The target was a DUF2384 domain-containing protein from Pseudomonas monteilii.

Target sequence: MDHSERVWLLAEQVLGDKVKAAIWLSLPRADFDGCSAAEILGERNGCQRVIELLERLLNEHAGCTALAKATALH

Starting nanobody, numbered sequentially along the chain: QVQLAESGGGLVQPGGSLRLSCSASGGTGSIDYMGWYRQAPGKQRELVASISMSGGGETNYADSVKGRFTISRDNVEKRVYLEMNNLKPEDTAVYYCNAAVSYKLYWGQGTQVTVSS

Co-folded model of the target and the binder:
């Protein structure tokens, strides 16, 4: 399995659709020293760094669980 | 490999209009998304507008361009257009076409847009 493909699928899951994932992966980020997530995927541990950021975002959505029950995440 | 070719940049006075075009060639996969980004000197690259290349063509715009810019597509020719109206000096930047195909991102070379008196 391609590690970059796993990153894309997780981004789609976290962000809601393929277009939002593509935009997110394309924008420069301070987390990556001004590089985009897509730009660091080929670096050593780059996929892991992106996965960790996406998991934090997912946990932030889970942290709104009381509101999420009222509004459904989909 | 997918190649993106941009055109339509130039010098225009404030209040003027330009139309950018971007065509995609070379790839075998379906294009999920095309969009326009811009980067002004000393600033980070920002999203300008995006369009889904599947389904009904859902669009998205940066707040700073809403009502002035319109993105559109031609799925058969694999093109995207950016109509830019009521241009302002702050719209001055290099504009880049971007596409997502089969879990990969592709970028054009950039086209300069300069809005100046």
């Amino acid at each position: 399995m391609d590690h970059s493909e796993r990153v894309w699928l997780l981004a789609e899951q976290v962000l809601g659709d393929k277009v939002k994932a593509a935009i997110w992966l394309s924008l420069p980020r301070a987390d990556f020293d001004g590089c985009s997530a897509a730009e660091i995927l080929g670096e050593r541990n780059g996929c892991q760094r992106v996965i960790e950021l996406l998991e934090r975002l997912l946990n932030e959505h889970a942290g709104c669980t009381a509101l999420a029950k009222a509004t459904a995440l989909h | 490999q997918v190649q993106l070719a941009e055109s339509g940049g130039g010098l225009v006075q404030p209040g003027g209009s330009l139309r950018l075009s971007c065509s995609a060639s070379g790839g075998t996969g379906s294009i999920d998304y095309m969009g326009w980004y811009r980067q002004a000197p000393g600033k980070q690259r920002e999203l300008v507008a995006s369009i889904s290349m599947s389904g009904g063509g859902e669009t998205n715009y940066a707040d700073s361009v809403k009502g002035r810019f319109t993105i559109s597509r031609d799925n058969v020719e694999k093109r995207v257009y950016l109509e830019m109206n009521n241009l302002k000096p702050e719209d001055t930047a290099v504009y880049y076409c971007n596409a997502a195909v089969s879990y990969k991102l592709y970028w054009g070379q950039g086209t300069q847009v300069t809005v100046s008196s």

All structures and binding effects described here are model predictions, and experiments might show otherwise.

## Mutant 1: Val101Ser and Lys104Gly

In the nanobody's CDR3 loop, Val101 had no steady target contact and Lys104 only grazed target Trp8. With both replaced, computed binding went down sharply, and no reliable pose emerged. So little contact does not explain the loss; the pair may have disturbed the loop's shape.

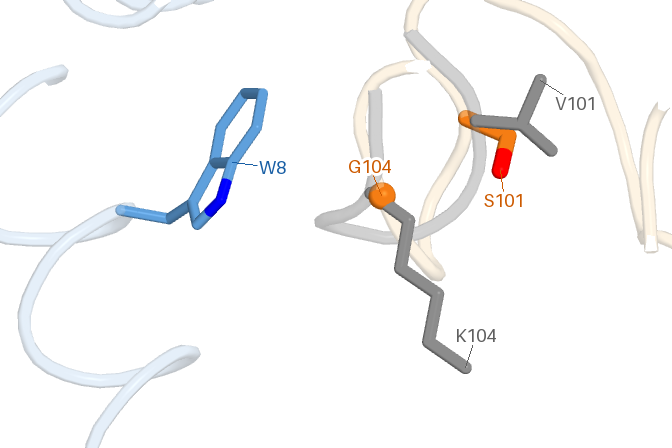
Val101Ser and Lys104Gly are overlaid on the earlier pose near Trp8, with old side chains gray, new ones orange and target residues blue. These views use one predicted model apiece and draw its polar contacts as dashes; only those that persist from model to model count as bonds in the text.

## Mutant 2: Asp32Trp and Ala100Leu

Asp32 in CDR1 brushed target Lys18 and Val19, while Ala100 in CDR3 lay against target Trp8. The mutant badly underperformed the starting design in silico. Trp32 packed on Lys18 and Leu100 on Trp8. The added bulk may have fitted poorly, though neither replacement could be singled out.

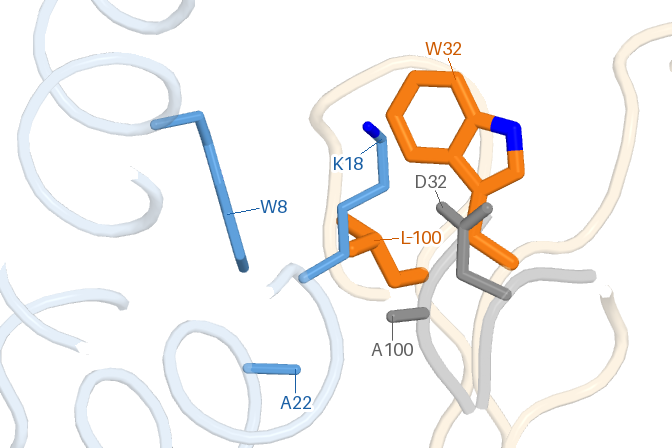
Asp32Trp and Ala100Leu are shown with target Trp8, Lys18 and Ala22.

## Mutant 3: Ala100Trp

This replacement changed only the small side chain resting on target Trp8. Predicted binding was weaker. Trp100 reached target Trp8, Ala22, Leu25 and Ala38, and hydrogen-bonded to Ser26 and the Ala22 backbone. However, the nanobody's Tyr33 shifted its contacts, and its Arg45 and Tyr103 lost hydrogen bonds to the target. The indole probably won its contacts by displacing its neighbours.

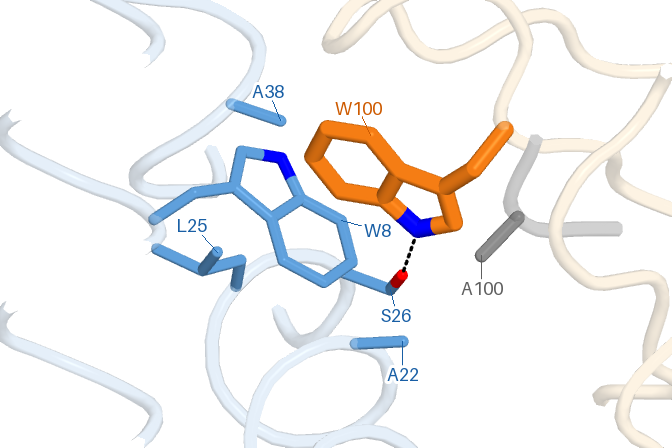
Ala100Trp is shown with target Trp8, Ala22, Leu25, Ser26 and Ala38.

## Mutant 4: Tyr33Glu and Ser52Thr

Tyr33 in CDR1 covered Val19, Ala22 and Ile23 on a target helix, and Ser52 in CDR2 skimmed Val19. By the model, the mutant was far less likely to bind. It had no dependable pose. A carboxylate against this nonpolar patch was a plausible cause, but Thr52 may have contributed.

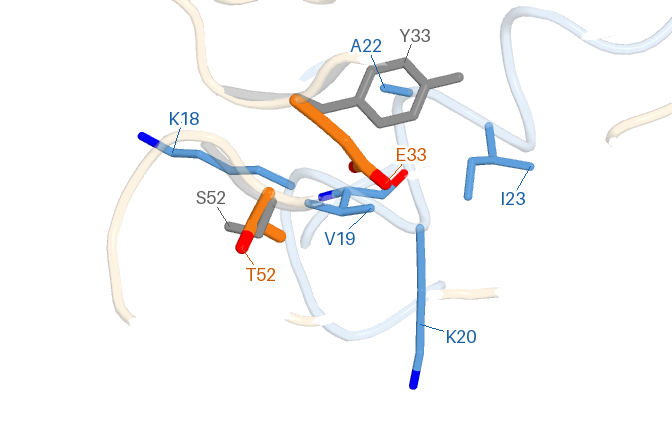
Tyr33Glu and Ser52Thr are overlaid on the earlier pose beside target Val19, Ala22 and Ile23.

## Mutant 5: Leu105Val

Leu105 in CDR3 nestled against target Trp8, Leu25 and Ser26. Shortening it was predicted to diminish binding greatly, and the complex could not be modelled with confidence. Valine is also hydrophobic, but it branches nearer the backbone and probably could not fill the same space.

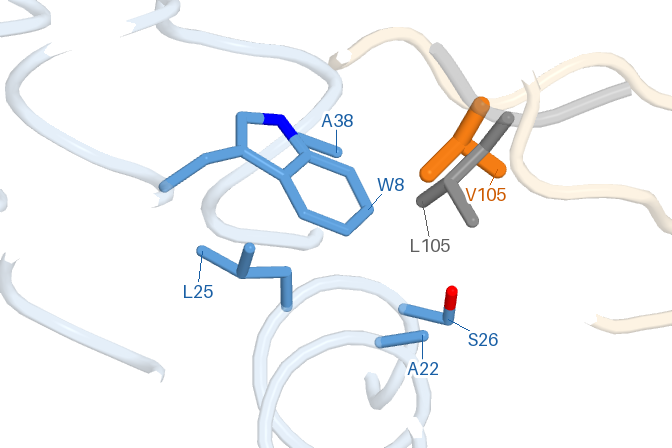
Leu105Val is shown with target Trp8, Leu25 and Ser26.

## Mutant 6: Tyr103Met

Tyr103 in CDR3 packed on target Glu5, Trp8 and Leu9, with a backbone hydrogen bond to Trp8. The mutant outperformed the starting design in silico and became the incumbent. Met103 kept the same contacts, so they did not account for the gain. A flexible nonpolar chain may have followed the helix surface better than a rigid ring.

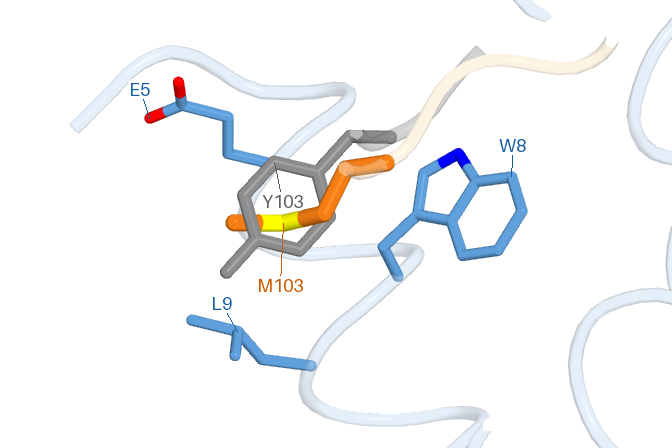
Tyr103Met is shown with target Glu5, Trp8 and Leu9.

## Mutant 7: Val101Phe and Met103Gly

Val101 still lacked a steady partner, whereas Met103 lay along target Glu5, Trp8 and Leu9. Computed binding went down steeply from the incumbent's. Phe101 found no lasting contact, and Gly103 kept only the backbone hydrogen bond to Trp8. Lost packing was the likely cause, although the pairing left room for doubt.

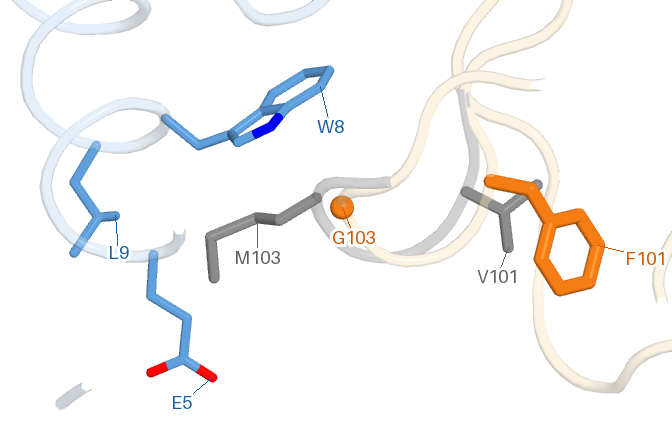
Val101Phe and Met103Gly are shown with target Glu5, Trp8 and Leu9.

## Mutant 8: Tyr33Trp

A larger aromatic replaced the tyrosine covering target Val19, Ala22 and Ile23. Predicted binding was much weaker, and no convincing pose was found. The indole may have been too large for the space beside this helix.

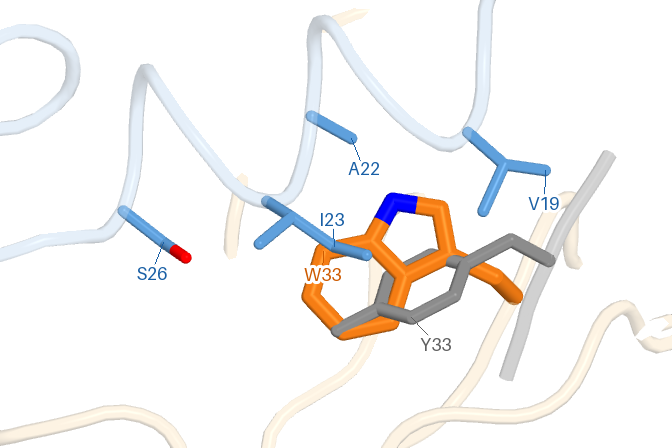
Tyr33Trp is shown with target Val19, Ala22, Ile23 and Ser26.

## Mutant 9: Met103Gly

Here the side chain touching target Glu5, Trp8 and Leu9 was removed on its own. The mutant underperformed the incumbent in silico by a wide margin. The backbone hydrogen bond survived and the nanobody's Ala100 settled on Trp8, but neither compensated. Glycine was thus enough to cause a large loss, probably by removing packing and loosening the loop.

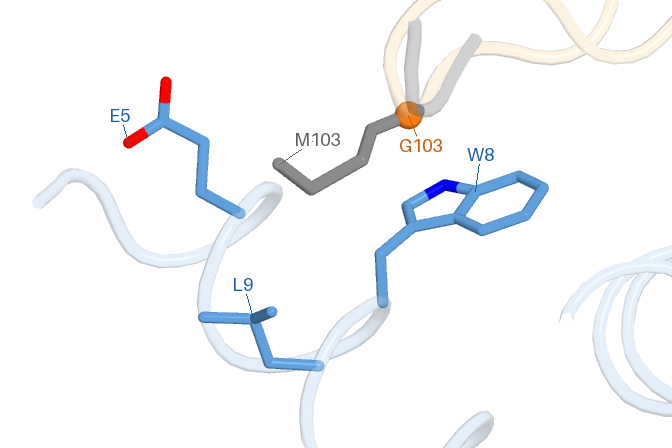
Met103Gly is shown with target Glu5, Trp8 and Leu9.

## Mutant 10: Asp32Asn and Asn98Gly

In the incumbent, Asp32 rested against target Lys18, and Asn98 in CDR3 lightly touched target Ser26. The pair was predicted to diminish binding severely. No trustworthy pose remained. Neutralizing a charge near the lysine or loosening the base of CDR3 could each have been responsible.

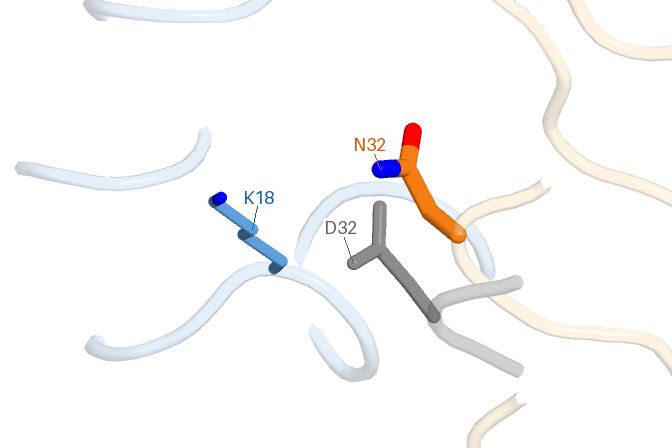
Asp32Asn is shown with target Lys18.

## Mutant 11: Asp32Phe and Tyr33Ile

These CDR1 neighbours shared one stretch of the target, Asp32 on Lys18 and Tyr33 on Val19, Ala22 and Ile23. Computed binding went down. Phe32 spread over Lys18, Val19 and Ala22, while Ile33 touched Val19 and Ile23. The patch stayed covered, so the contacts offered no clear explanation.

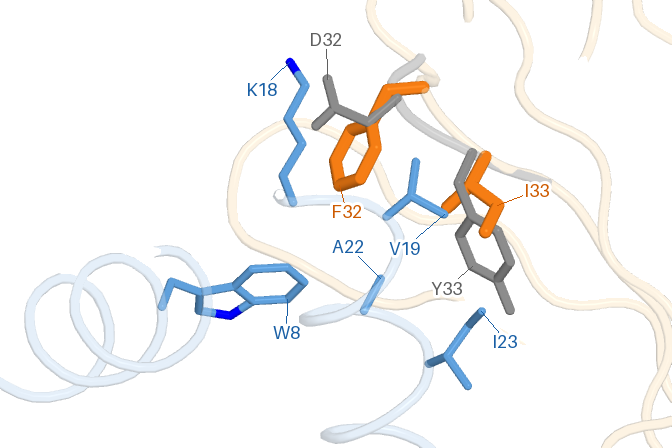
Asp32Phe and Tyr33Ile are shown with target Lys18, Val19, Ala22 and Ile23.

## Mutant 12: Tyr33Ser and Ser50Thr

Tyr33 spanned target Val19, Ala22 and Ile23, and Ser50 in CDR2 just reached Ile23. Predicted binding was stronger, and the mutant became the incumbent, carrying both replacements forward with Met103. Ser33 touched only Val19, and Thr50 packed on Ile23. The nanobody's framework Asn60 now met Ile23 and hydrogen-bonded to target Lys20. Together the replacements may have let this face of the nanobody settle closer.

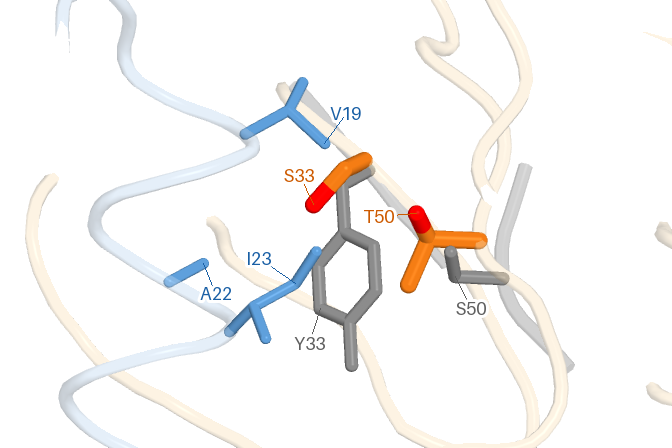
Tyr33Ser and Ser50Thr are shown with target Val19, Ala22 and Ile23.

## Mutant 13: Ser33Tyr

Ser33, which touched target Val19, reverted to tyrosine while Thr50 stayed. The mutant was much less likely to bind, by the model. Tyr33 packed on Val19 and Ala22, but the nanobody's Asn60 lost its hold on target Lys20, Ile23 and Leu67. Serine therefore mattered alongside Thr50, probably because the ring propped the surfaces apart.

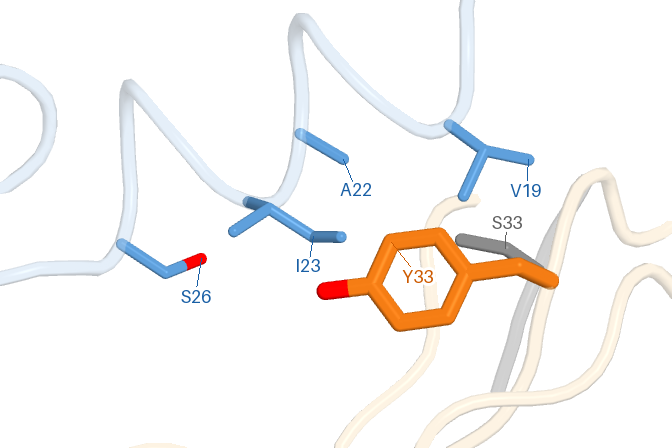
Ser33Tyr is shown with target Val19, Ala22, Ile23 and Ser26.

## Mutant 14: Asn98His

Asn98 made only glancing contact with target Ser26. Computed binding was essentially unchanged, and the incumbent stayed. His98 packed on Ser26 and hydrogen-bonded to it. That bond may have merely repaid the cost of stripping water from two polar groups.

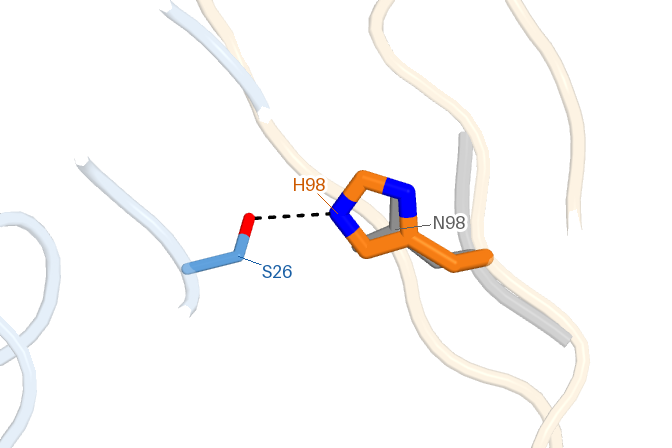
Asn98His is shown with target Ser26.

## Mutant 15: Ala100Pro

Ala100 now sat at the fringe of target Trp8 and Ala22. With proline there, predicted binding was far weaker. Pro100 packed on both, and the nanobody's Leu105 reached target Ala38, but its Asn60 parted from target Lys20, Ile23 and Leu67. As with tryptophan at this position, local gains came with losses elsewhere, suggesting that anything bulkier than alanine unsettled the fit.

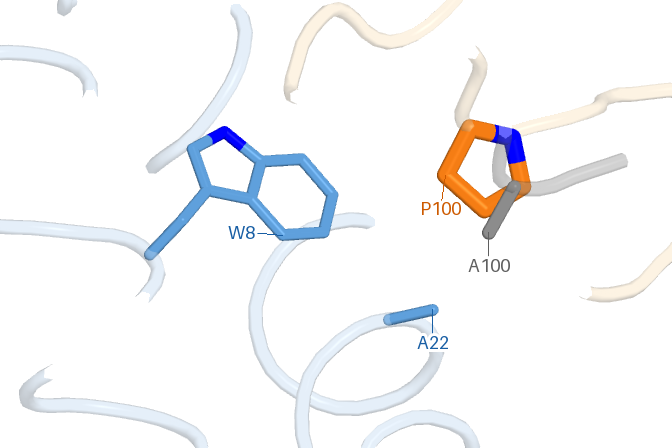
Ala100Pro is shown with target Trp8 and Ala22.

## Mutant 16: Ser52Pro and Leu105Tyr

Ser52 lay at the edge of target Val19, and Leu105 fitted against target Trp8, Leu25 and Ser26. The mutant heavily underperformed in silico and yielded no credible pose. Tyrosine may have overfilled a site that valine underfilled, though proline could also have distorted CDR2.

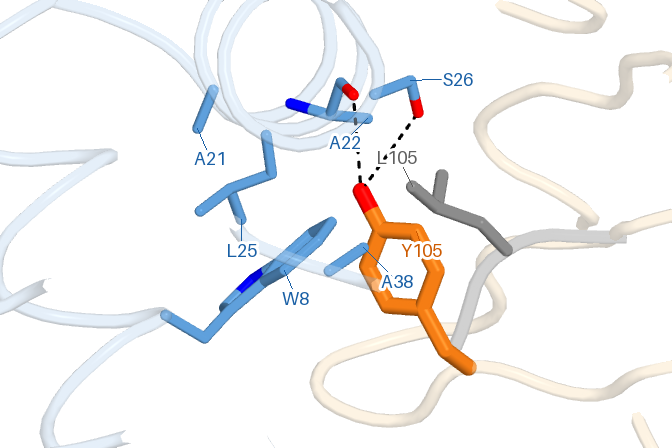
Leu105Tyr is shown with target Trp8, Leu25 and Ser26.

## Mutant 17: Asp32Ser and Thr50Arg

Asp32 grazed target Lys18 and Val19, while Thr50 packed on target Ile23. Predicted binding held about level, and neither replacement was kept. Ser32 had no steady contact, but Arg50 stretched across Val19, Ala22 and Ile23. The nanobody's Tyr37 gained a hydrogen bond to target Ser26, and its Ala100 and Leu105 gained packing. Its Ser33 left Val19, and its Asn60 lost target Lys20 and Leu67. Gains and losses apparently cancelled.

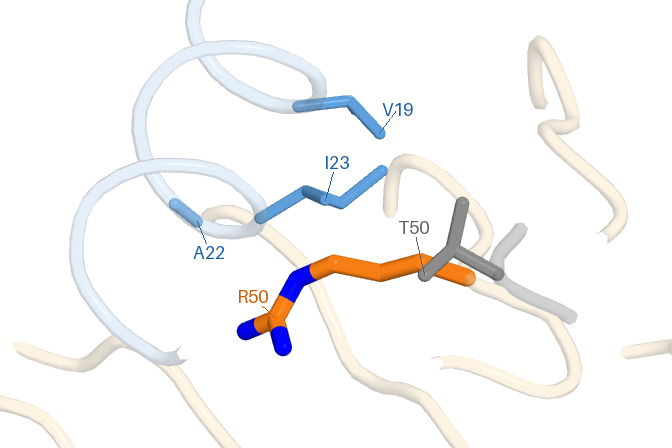
Thr50Arg is shown with target Val19, Ala22 and Ile23.

## What the predictions favor

The best design was mutant 12, carrying Tyr33Ser, Ser50Thr and Tyr103Met. Its interface was modelled confidently, and its predicted binding was far stronger than the starting nanobody's.

Final sequence: QVQLAESGGGLVQPGGSLRLSCSASGGTGSIDSMGWYRQAPGKQRELVATISMSGGGETNYADSVKGRFTISRDNVEKRVYLEMNNLKPEDTAVYYCNAAVSMKLYWGQGTQVTVSS

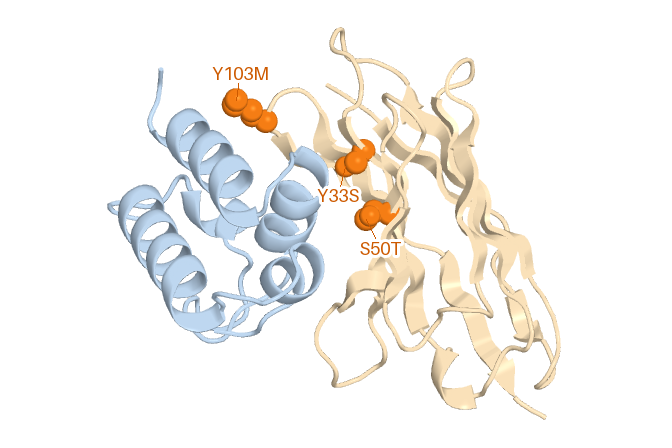
The final complex is shown with the target pale blue, the nanobody pale orange and the replaced side chains as orange spheres.

Around target Trp8, the predictions favored medium-sized nonpolar side chains in CDR3: methionine at 103, leucine at 105 and only a small alanine at 100. Against target Val19 and Ile23, they favored a small serine at 33, accompanied by threonine at 50, whose separate contribution was not established. That arrangement appeared to let the nanobody's Asn60 reach target Lys20, Ile23 and Leu67.

The remaining contacts were never varied. The nanobody's Tyr37, Gln44, Arg45 and Trp107 enclosed the target segment from Ser26 to Pro28, and its Leu47 packed on target Ile23. Its Arg45 formed a salt bridge with target Glu39, and its Glu58 formed one with target Lys20, despite lying near the like-charged target Asp17.

The predictions argued against large aromatics at 33, tryptophan or proline at 100, glycine at 103 and shortening Leu105. Above all, they favored side chains sized to let the whole interface close over those that merely added contacts of their own.